# Mutating a nanobody against a bacterial DUF433 domain-containing protein

Target, a DUF433 domain-containing protein: MLQEFLISRDQEVMGGTPVFAGTRVPVQALIEELMAGRSIHEFQEGYPRVETEQIIELLRRVSEMLETAHI

Starting nanobody, numbered sequentially along the chain: QVQLVESGGGSVQAGGSLRLSCAASGYNFIRFATAWFRQAPGKGDERVAVIYIGDGYTNYADSVKGRFTISQDNAKNTVYLQMNSLKPEDTALYYCASVIFDSDAELTLNWGQGTQVTVSS

Predicted starting complex, target first:
């Protein structure tokens, strides 16, 4: 549900590679840019089709999952 | 689909070092973040270290800050916890957990089975 809004896979889009919904931008591209030390703004300059809301909500969800995790 | 396997635990004398590994394996997944947790006898769980996406952001529990370092090797899909200046109170079962986007297009929290660390005086 919420993940379908943020990330999609379609065999017709890059062979099923996970992309930001509504784009052809791989989620892995965000990972690689952040690993290289670039900011979200720098990423968006190269991939303007990805909305800030999509990136922030993805990162918020990741953080919340770890924040509430228990053994 | 995605399995996390911890390794590197064992027994060591106080002041010693160990490096824990959390290796991820599976098909067509993305690892967004990983945390190390520990559970000592008679205590609740404690999140000791977190790493988000590459080497960008890390956070540590006050109890381990300056002694433990979390890092990752994306080529090996492995996250490490370097533990230096170990103390008896670091004795615990250590678990890794990762936030994974897996082949089912689901954002999930995946756990390893844990690896025991025992620090003797």
């Amino acid at each position: 549900m919420l993940q379908e809004f943020l990330i999609s896979r379609d065999q017709e889009v890059m062979g099923g590679t996970p992309v930001f919904a509504g784009t052809r931008v791989p989620v892995q591209a965000l990972i690689e840019e952040l690993m290289a030390g670039r900011s979200i703004h720098e990423f968006q300059e190269g991939y303007p089709r990805v909305e800030t809301e999509q990136i922030i909500e993805l990162l918020r969800r990741v953080s919340e999952m770890l924040e509430t995790a228990h053994i | 689909q995605v399995q996390l396997v911890e390794s590197g635990g064992g027994s060591v004398q106080a002041g010693g070092s160990l490096r824990l590994s959390c290796a991820a394996s599976g098909y067509n997944f993305i690892r967004f973040a990983t945390a190390w947790f520990r559970q000592a006898p008679g205590k609740g769980d404690e999140r000791v270290a977190v790493i988000y996406i590459g080497d960008g952001y890390t956070n540590y529990a006050d109890s381990v800050k300056g002694r433990f370092t979390i890092s990752q090797d994306n080529a090996k899909n492995t996250v490490y916890l370097q533990m230096n200046s170990l103390k008896p109170e670091d004795t615990a079962l250590y678990y890794c957990a990762s936030v994974i986007f897996d082949s089912d297009a689901e954002l999930t929290l995946n756990w390893g089975q844990g690896t025991q660390v025992t620090v003797s005086s």

All structures and binding outcomes here were computed, not measured.

## 1. Leu107→Trp

Leu107, in the nanobody's CDR3, rested against target Gln3 and Met65. Replacing it with tryptophan was predicted to be strongly deleterious. No reliable binding pose emerged, perhaps because the bulky indole did not fit the space leucine had filled.

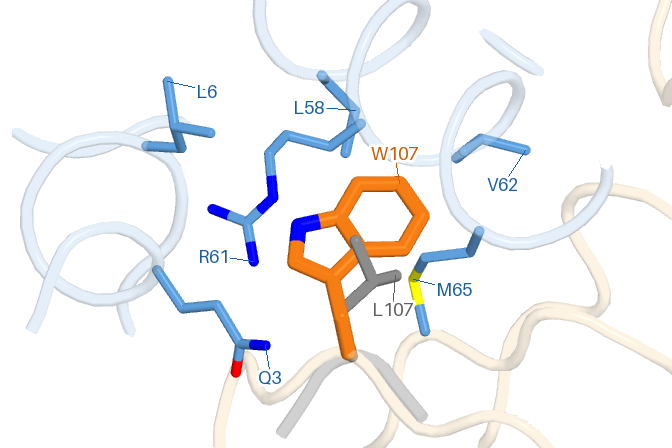
Leu107→Trp overlaid on the earlier pose near target Gln3 and Met65, with the old side chain gray, the new one orange and target residues blue. Only one of the repeated predictions is pictured each time, with dashes for its possible hydrogen bonds; a bond that most other predictions lack is treated as absent in the text.

## 2. Leu107→Asn

The same leucine, beside target Gln3 and Met65, became a polar asparagine. Predicted binding was sharply reduced, and the complex could not be modelled with confidence. Asparagine is close to leucine in size, so this position probably needed hydrophobic character as well as fit.

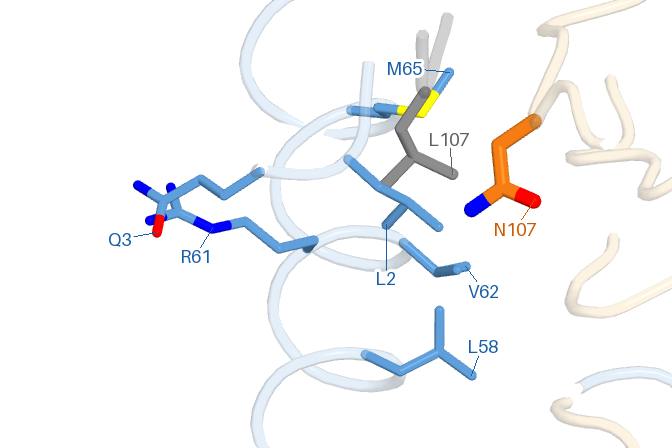
Leu107→Asn, with target Gln3, Val62 and Met65.

## 3. Ile30→Phe, Ala35→Thr and Tyr52→Phe

In CDR1, Ile30 contacted target Val27 and Ile31, while Ala35 grazed target Leu66. CDR2's Tyr52 lay against target Val62, Ser63 and Leu66. Together the mutations reduced predicted binding and left the pose uncertain. Added bulk or the missing tyrosine hydroxyl could have been responsible, but their effects were not separated.

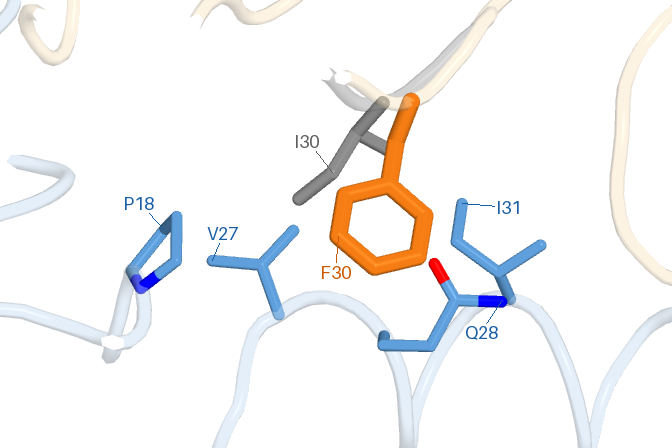
Ile30→Phe overlaid on the earlier pose near target Val27, Gln28 and Ile31.

## 4. Leu109→Ile

Leu109 in CDR3 touched target Ala69, near the target's C-terminus. Its isomer isoleucine was predicted to be highly deleterious. There was no dependable pose to explain why, though branching closer to the backbone may have disturbed the loop.

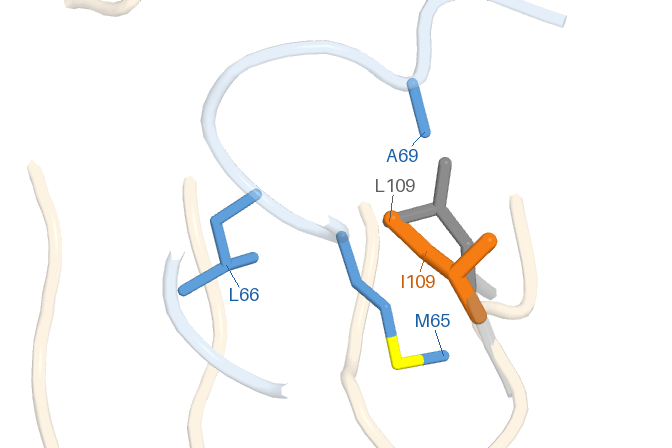
Leu109→Ile beside target Met65, Leu66 and Ala69.

## 5. Ala33→Met

Ala33 in CDR1 made only glancing contact with target Val62 and Leu66. With methionine there, predicted binding fell steeply. The mutant could not be placed reliably, suggesting that there was little room for a long side chain against this target helix.

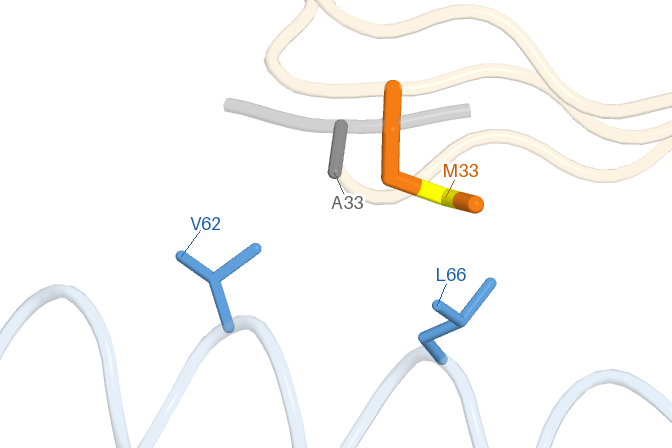
Ala33→Met with target Val62 and Leu66.

## 6. Val99→Ile

CDR3's Val99 sat against target Val62, Met65 and Leu66, a hydrophobic helix face. Isoleucine, one carbon larger, greatly reduced predicted binding, so the starting nanobody remained the best design so far. No trustworthy pose was found. Valine may already have filled the available space.

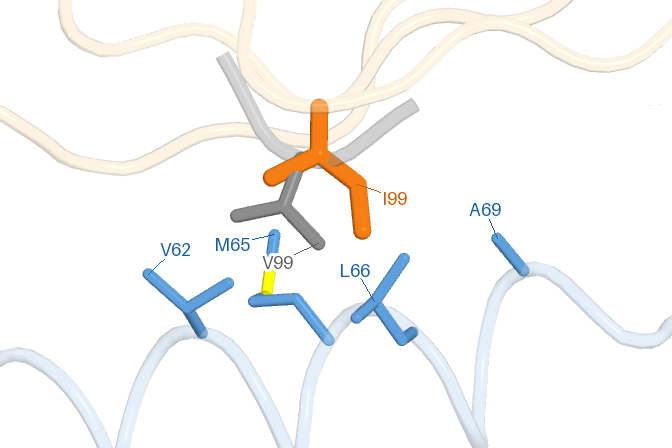
Val99→Ile with target Val62, Met65 and Leu66.

## 7. Phe101→Leu

Phe101 in CDR3 contacted Ile7 and Pro18, both in target loops. Leucine was predicted to be strongly beneficial, and this mutant became the best design so far.

Leu101 kept target Ile7 and traded Pro18 for Val27. Elsewhere, framework Gln39 gained target Ile71, while Trp111 lost target Ala69. A smaller aliphatic side chain probably fitted this hydrophobic patch better than a flat ring.

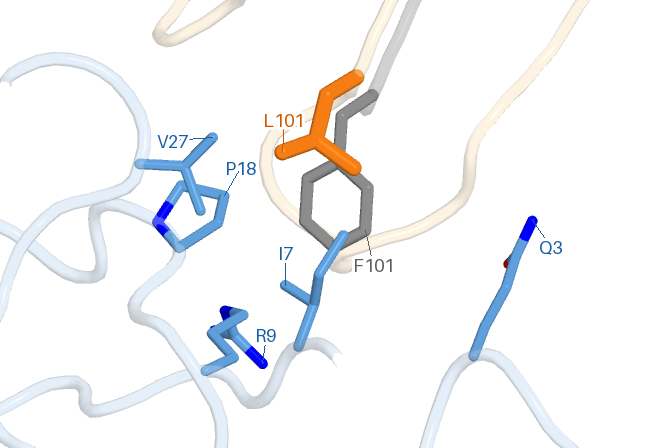
Phe101→Leu among target Ile7, Pro18 and Val27.

## 8. Ile30→Leu

Ile30 in CDR1 now lay against target Val27, Gln28 and Ile31. Leucine left predicted binding essentially unchanged and was not kept. It touched the same residues, suggesting that this helix surface accepted either branching pattern.

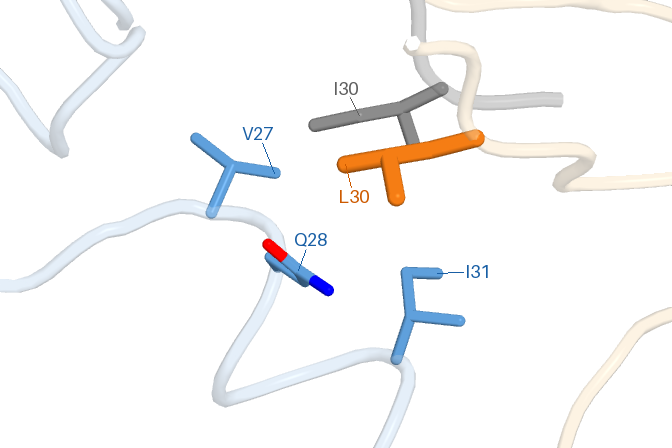
Ile30→Leu against target Val27, Gln28 and Ile31.

## 9. Tyr27→Val, Ala33→Pro and Asp102→Pro

In CDR1, Tyr27 had no consistent target contact and Ala33 rested on target Leu66. CDR3's Asp102 brushed target Pro18. The combination was predicted to be severely deleterious.

The nanobody's Val27 still had no steady partner, Pro33 shifted to target Val62, and Pro102 formed a backbone hydrogen bond with target Arg9. Other contacts appeared too, but Tyr52 lost target Val62 and its hydrogen bond to target Ser63, and Gln39 lost target Ile71. The prolines may have distorted their loops, although no single mutation could be blamed.

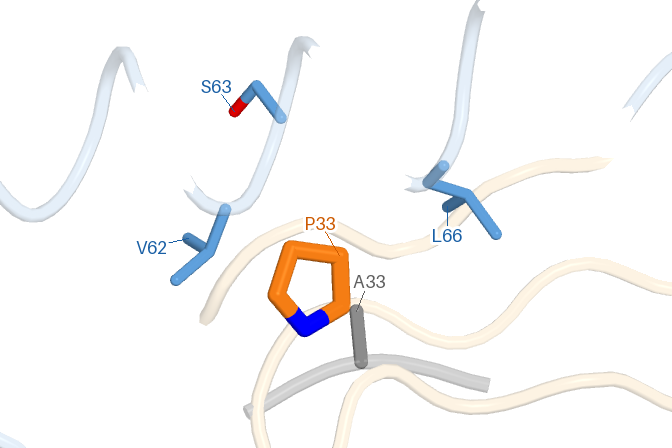
Ala33→Pro near target Val62, Ser63 and Leu66.

## 10. Val50→Met

Val50 in CDR2 only just reached target Leu66. Methionine improved predicted binding and was carried forward with Leu101.

Met50 settled against target Leu66, as did Ala35, while Ala33 lost that contact and framework Arg47 stopped packing against target Glu67. The longer, flexible side chain plausibly bridged a hydrophobic gap that valine had left open.

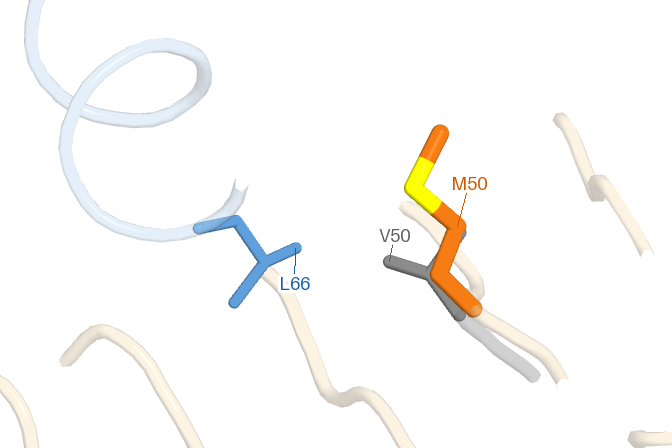
Val50→Met beside target Leu66.

## 11. Ile30→Leu, Ile53→Thr and Asp102→Asn

Ile30 in CDR1 contacted target Val27 and Gln28. CDR2's Ile53 skimmed target Met35, and CDR3's Asp102 skimmed target Pro18. This set was predicted to be beneficial, and all three mutations entered the best design so far.

Leu30 added target Ile31, and Ala33 regained target Leu66. Thr53 lightly touched target Ile31 and Met35, while Asn102 stayed at the edge of target Pro18. Because Ile30→Leu alone had been neutral earlier, the gain may have involved the more polar residue at 53, the charge removed at 102, or the combination.

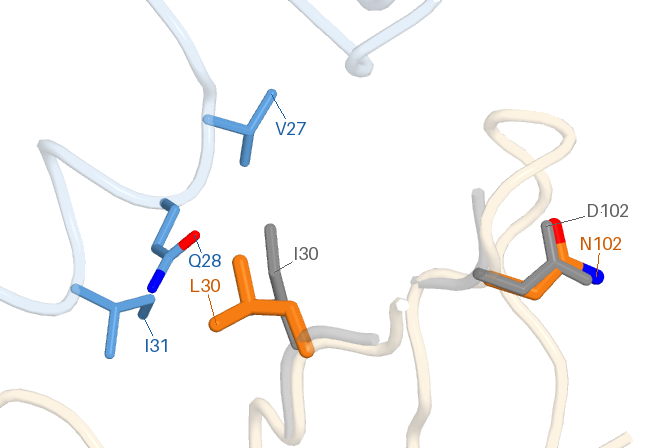
Ile30→Leu and Asp102→Asn, with target Val27, Gln28 and Ile31.

## 12. Phe32→Leu

Phe32 in CDR1 spanned two target helices, touching Val27, Ile31, Leu58, Leu59 and Val62. The change to leucine was predicted to be neutral, and phenylalanine stayed. Leu32 retained only target Ile31 and Val62, and Leu107 lost target Val62. The remaining hydrophobic contacts may have been the ones that mattered most.

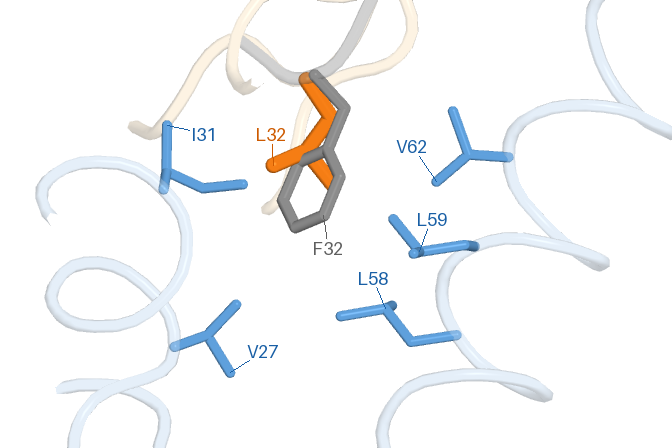
Phe32→Leu among target Val27, Ile31, Leu58, Leu59 and Val62.

## 13. Thr108→Leu

Thr108 in CDR3 made marginal contact with target Met65. Predicted binding was much reduced by leucine.

Leu108 engaged that methionine no better. Asp104 gained a salt bridge to target Arg9, but framework Phe37 and Gln39 lost target Ile71, and Ala33 lost target Leu66. The cost was probably indirect, through a shift that loosened the hold on the target's C-terminal region.

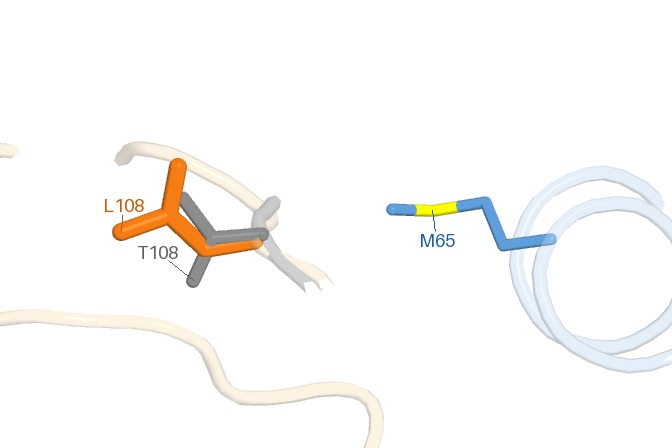
Thr108→Leu near target Met65.

## 14. Tyr52→Asn, Ala97→Tyr and Leu107→Trp

Tyr52 in CDR2 contacted target Val62 and hydrogen-bonded to target Ser63. In CDR3, Ala97 grazed target Leu66, and Leu107 lay against target Leu58, Val62 and Met65. The mutant was predicted to be strongly deleterious and yielded no reliable pose. Leu107→Trp had behaved similarly alone and may have sufficed, so the other two mutations could not be judged.

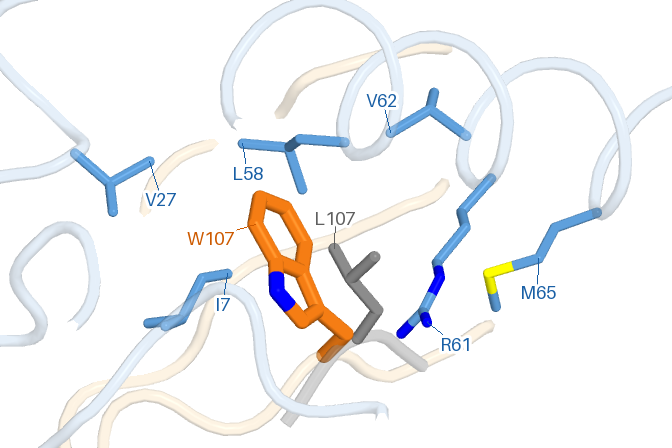
Leu107→Trp overlaid on the earlier pose near target Leu58, Val62 and Met65.

## 15. Ser103→Met

Ser103 in CDR3 lightly touched target loop residues Arg9, Gly16 and Pro18. With methionine, predicted binding stayed about the same, and the mutation was not adopted. Met103 made a backbone hydrogen bond to target Arg9 but gained no packing, so its longer side chain apparently added little.

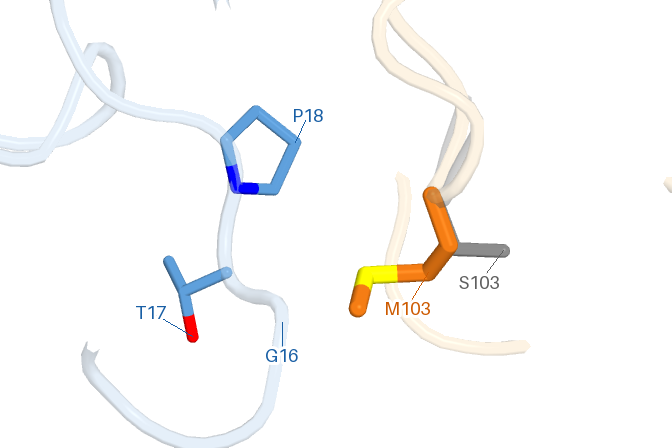
Ser103→Met beside target Gly16, Thr17 and Pro18.

## 16. Thr53→Leu

CDR2's Thr53 sat at the fringe of target Ile31 and Met35. Leucine was predicted to be deleterious. It kept only a faint contact with target Met35, a change too small to explain the result. Together with the earlier set containing Ile53→Thr, this hinted that a small polar residue suited the position better than a larger hydrophobic one.

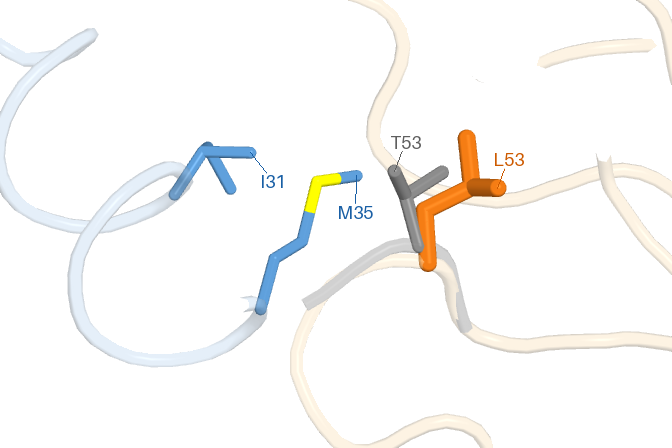
Thr53→Leu near target Ile31 and Met35.

## 17. Leu30→Ile, Gly54→Met and Asn102→Thr

Leu30 in CDR1 contacted target Val27, Gln28 and Ile31. CDR2's Gly54 shared a backbone-to-backbone hydrogen bond with target Met35, and CDR3's Asn102 brushed target Pro18. Predicted binding was reduced, and the mutations were dropped.

Contacts at 30 and 102 were unchanged. Met54 kept the hydrogen bond and added target Ile31, Leu34 and Leu59, while Ala105 lost target Pro18. These contacts did not readily explain the decline. Losing glycine's backbone freedom was one possible cause, but it was not tested alone.

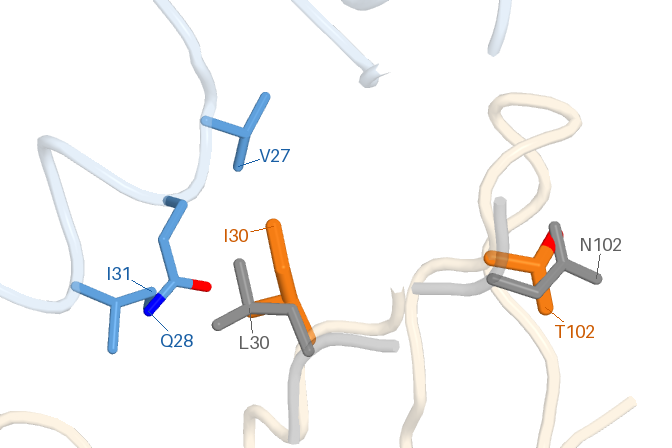
Leu30→Ile and Asn102→Thr, with target Val27, Gln28 and Ile31.

## What this target wants from a binder

The best design overall was mutant 11, carrying Ile30→Leu, Val50→Met, Ile53→Thr, Phe101→Leu and Asp102→Asn. Its predicted binding was greatly improved over the start, and its interface was modelled with confidence.

Final sequence: QVQLVESGGGSVQAGGSLRLSCAASGYNFLRFATAWFRQAPGKGDERVAMIYTGDGYTNYADSVKGRFTISQDNAKNTVYLQMNSLKPEDTALYYCASVILNSDAELTLNWGQGTQVTVSS

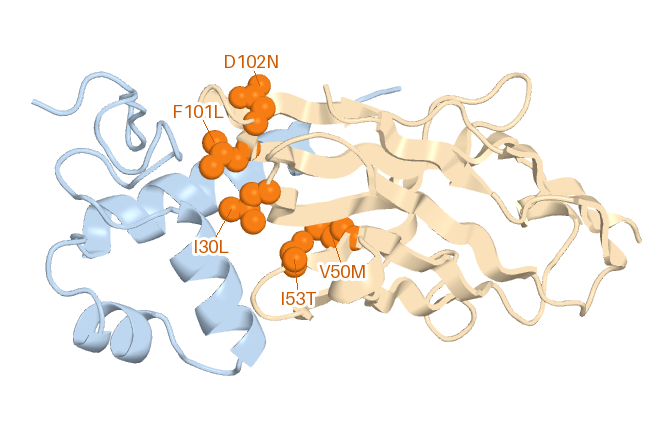
The final complex, with the target pale blue, the nanobody pale orange and side chains that differ from the start as orange spheres.

The predictions favored closely fitted hydrophobic side chains against the target helix bearing Val62, Met65 and Leu66, and against nearby target Ala69. On the nanobody, that meant a small Ala33, valine at 99, and leucines at 107 and 109. The two gains traceable to single mutations were leucine at 101, facing target Ile7, Pro18 and Val27, and methionine at 50, although its packing against target Leu66 was not evident in the final model.

Around target Val27 and Ile31 there was more latitude, with leucine or isoleucine tolerated at nanobody position 30 and phenylalanine or leucine at 32. The favored design also had Tyr52 and Gly54 hydrogen-bonded to target Ser63 and Met35, respectively, and polar Thr53, Asn102 and Thr108 at the margins. Framework Phe37, Gln39, Asp45, Arg47, Tyr95 and Trp111 held the target's C-terminal end, though none was mutated to test its contribution.

The predictions argued against extra bulk at 33, 99 or 107, asparagine at 107, isoleucine at 109, and leucine at 53 or 108. Added contacts alone were a poor guide, since several mutants gained some and still lost predicted binding.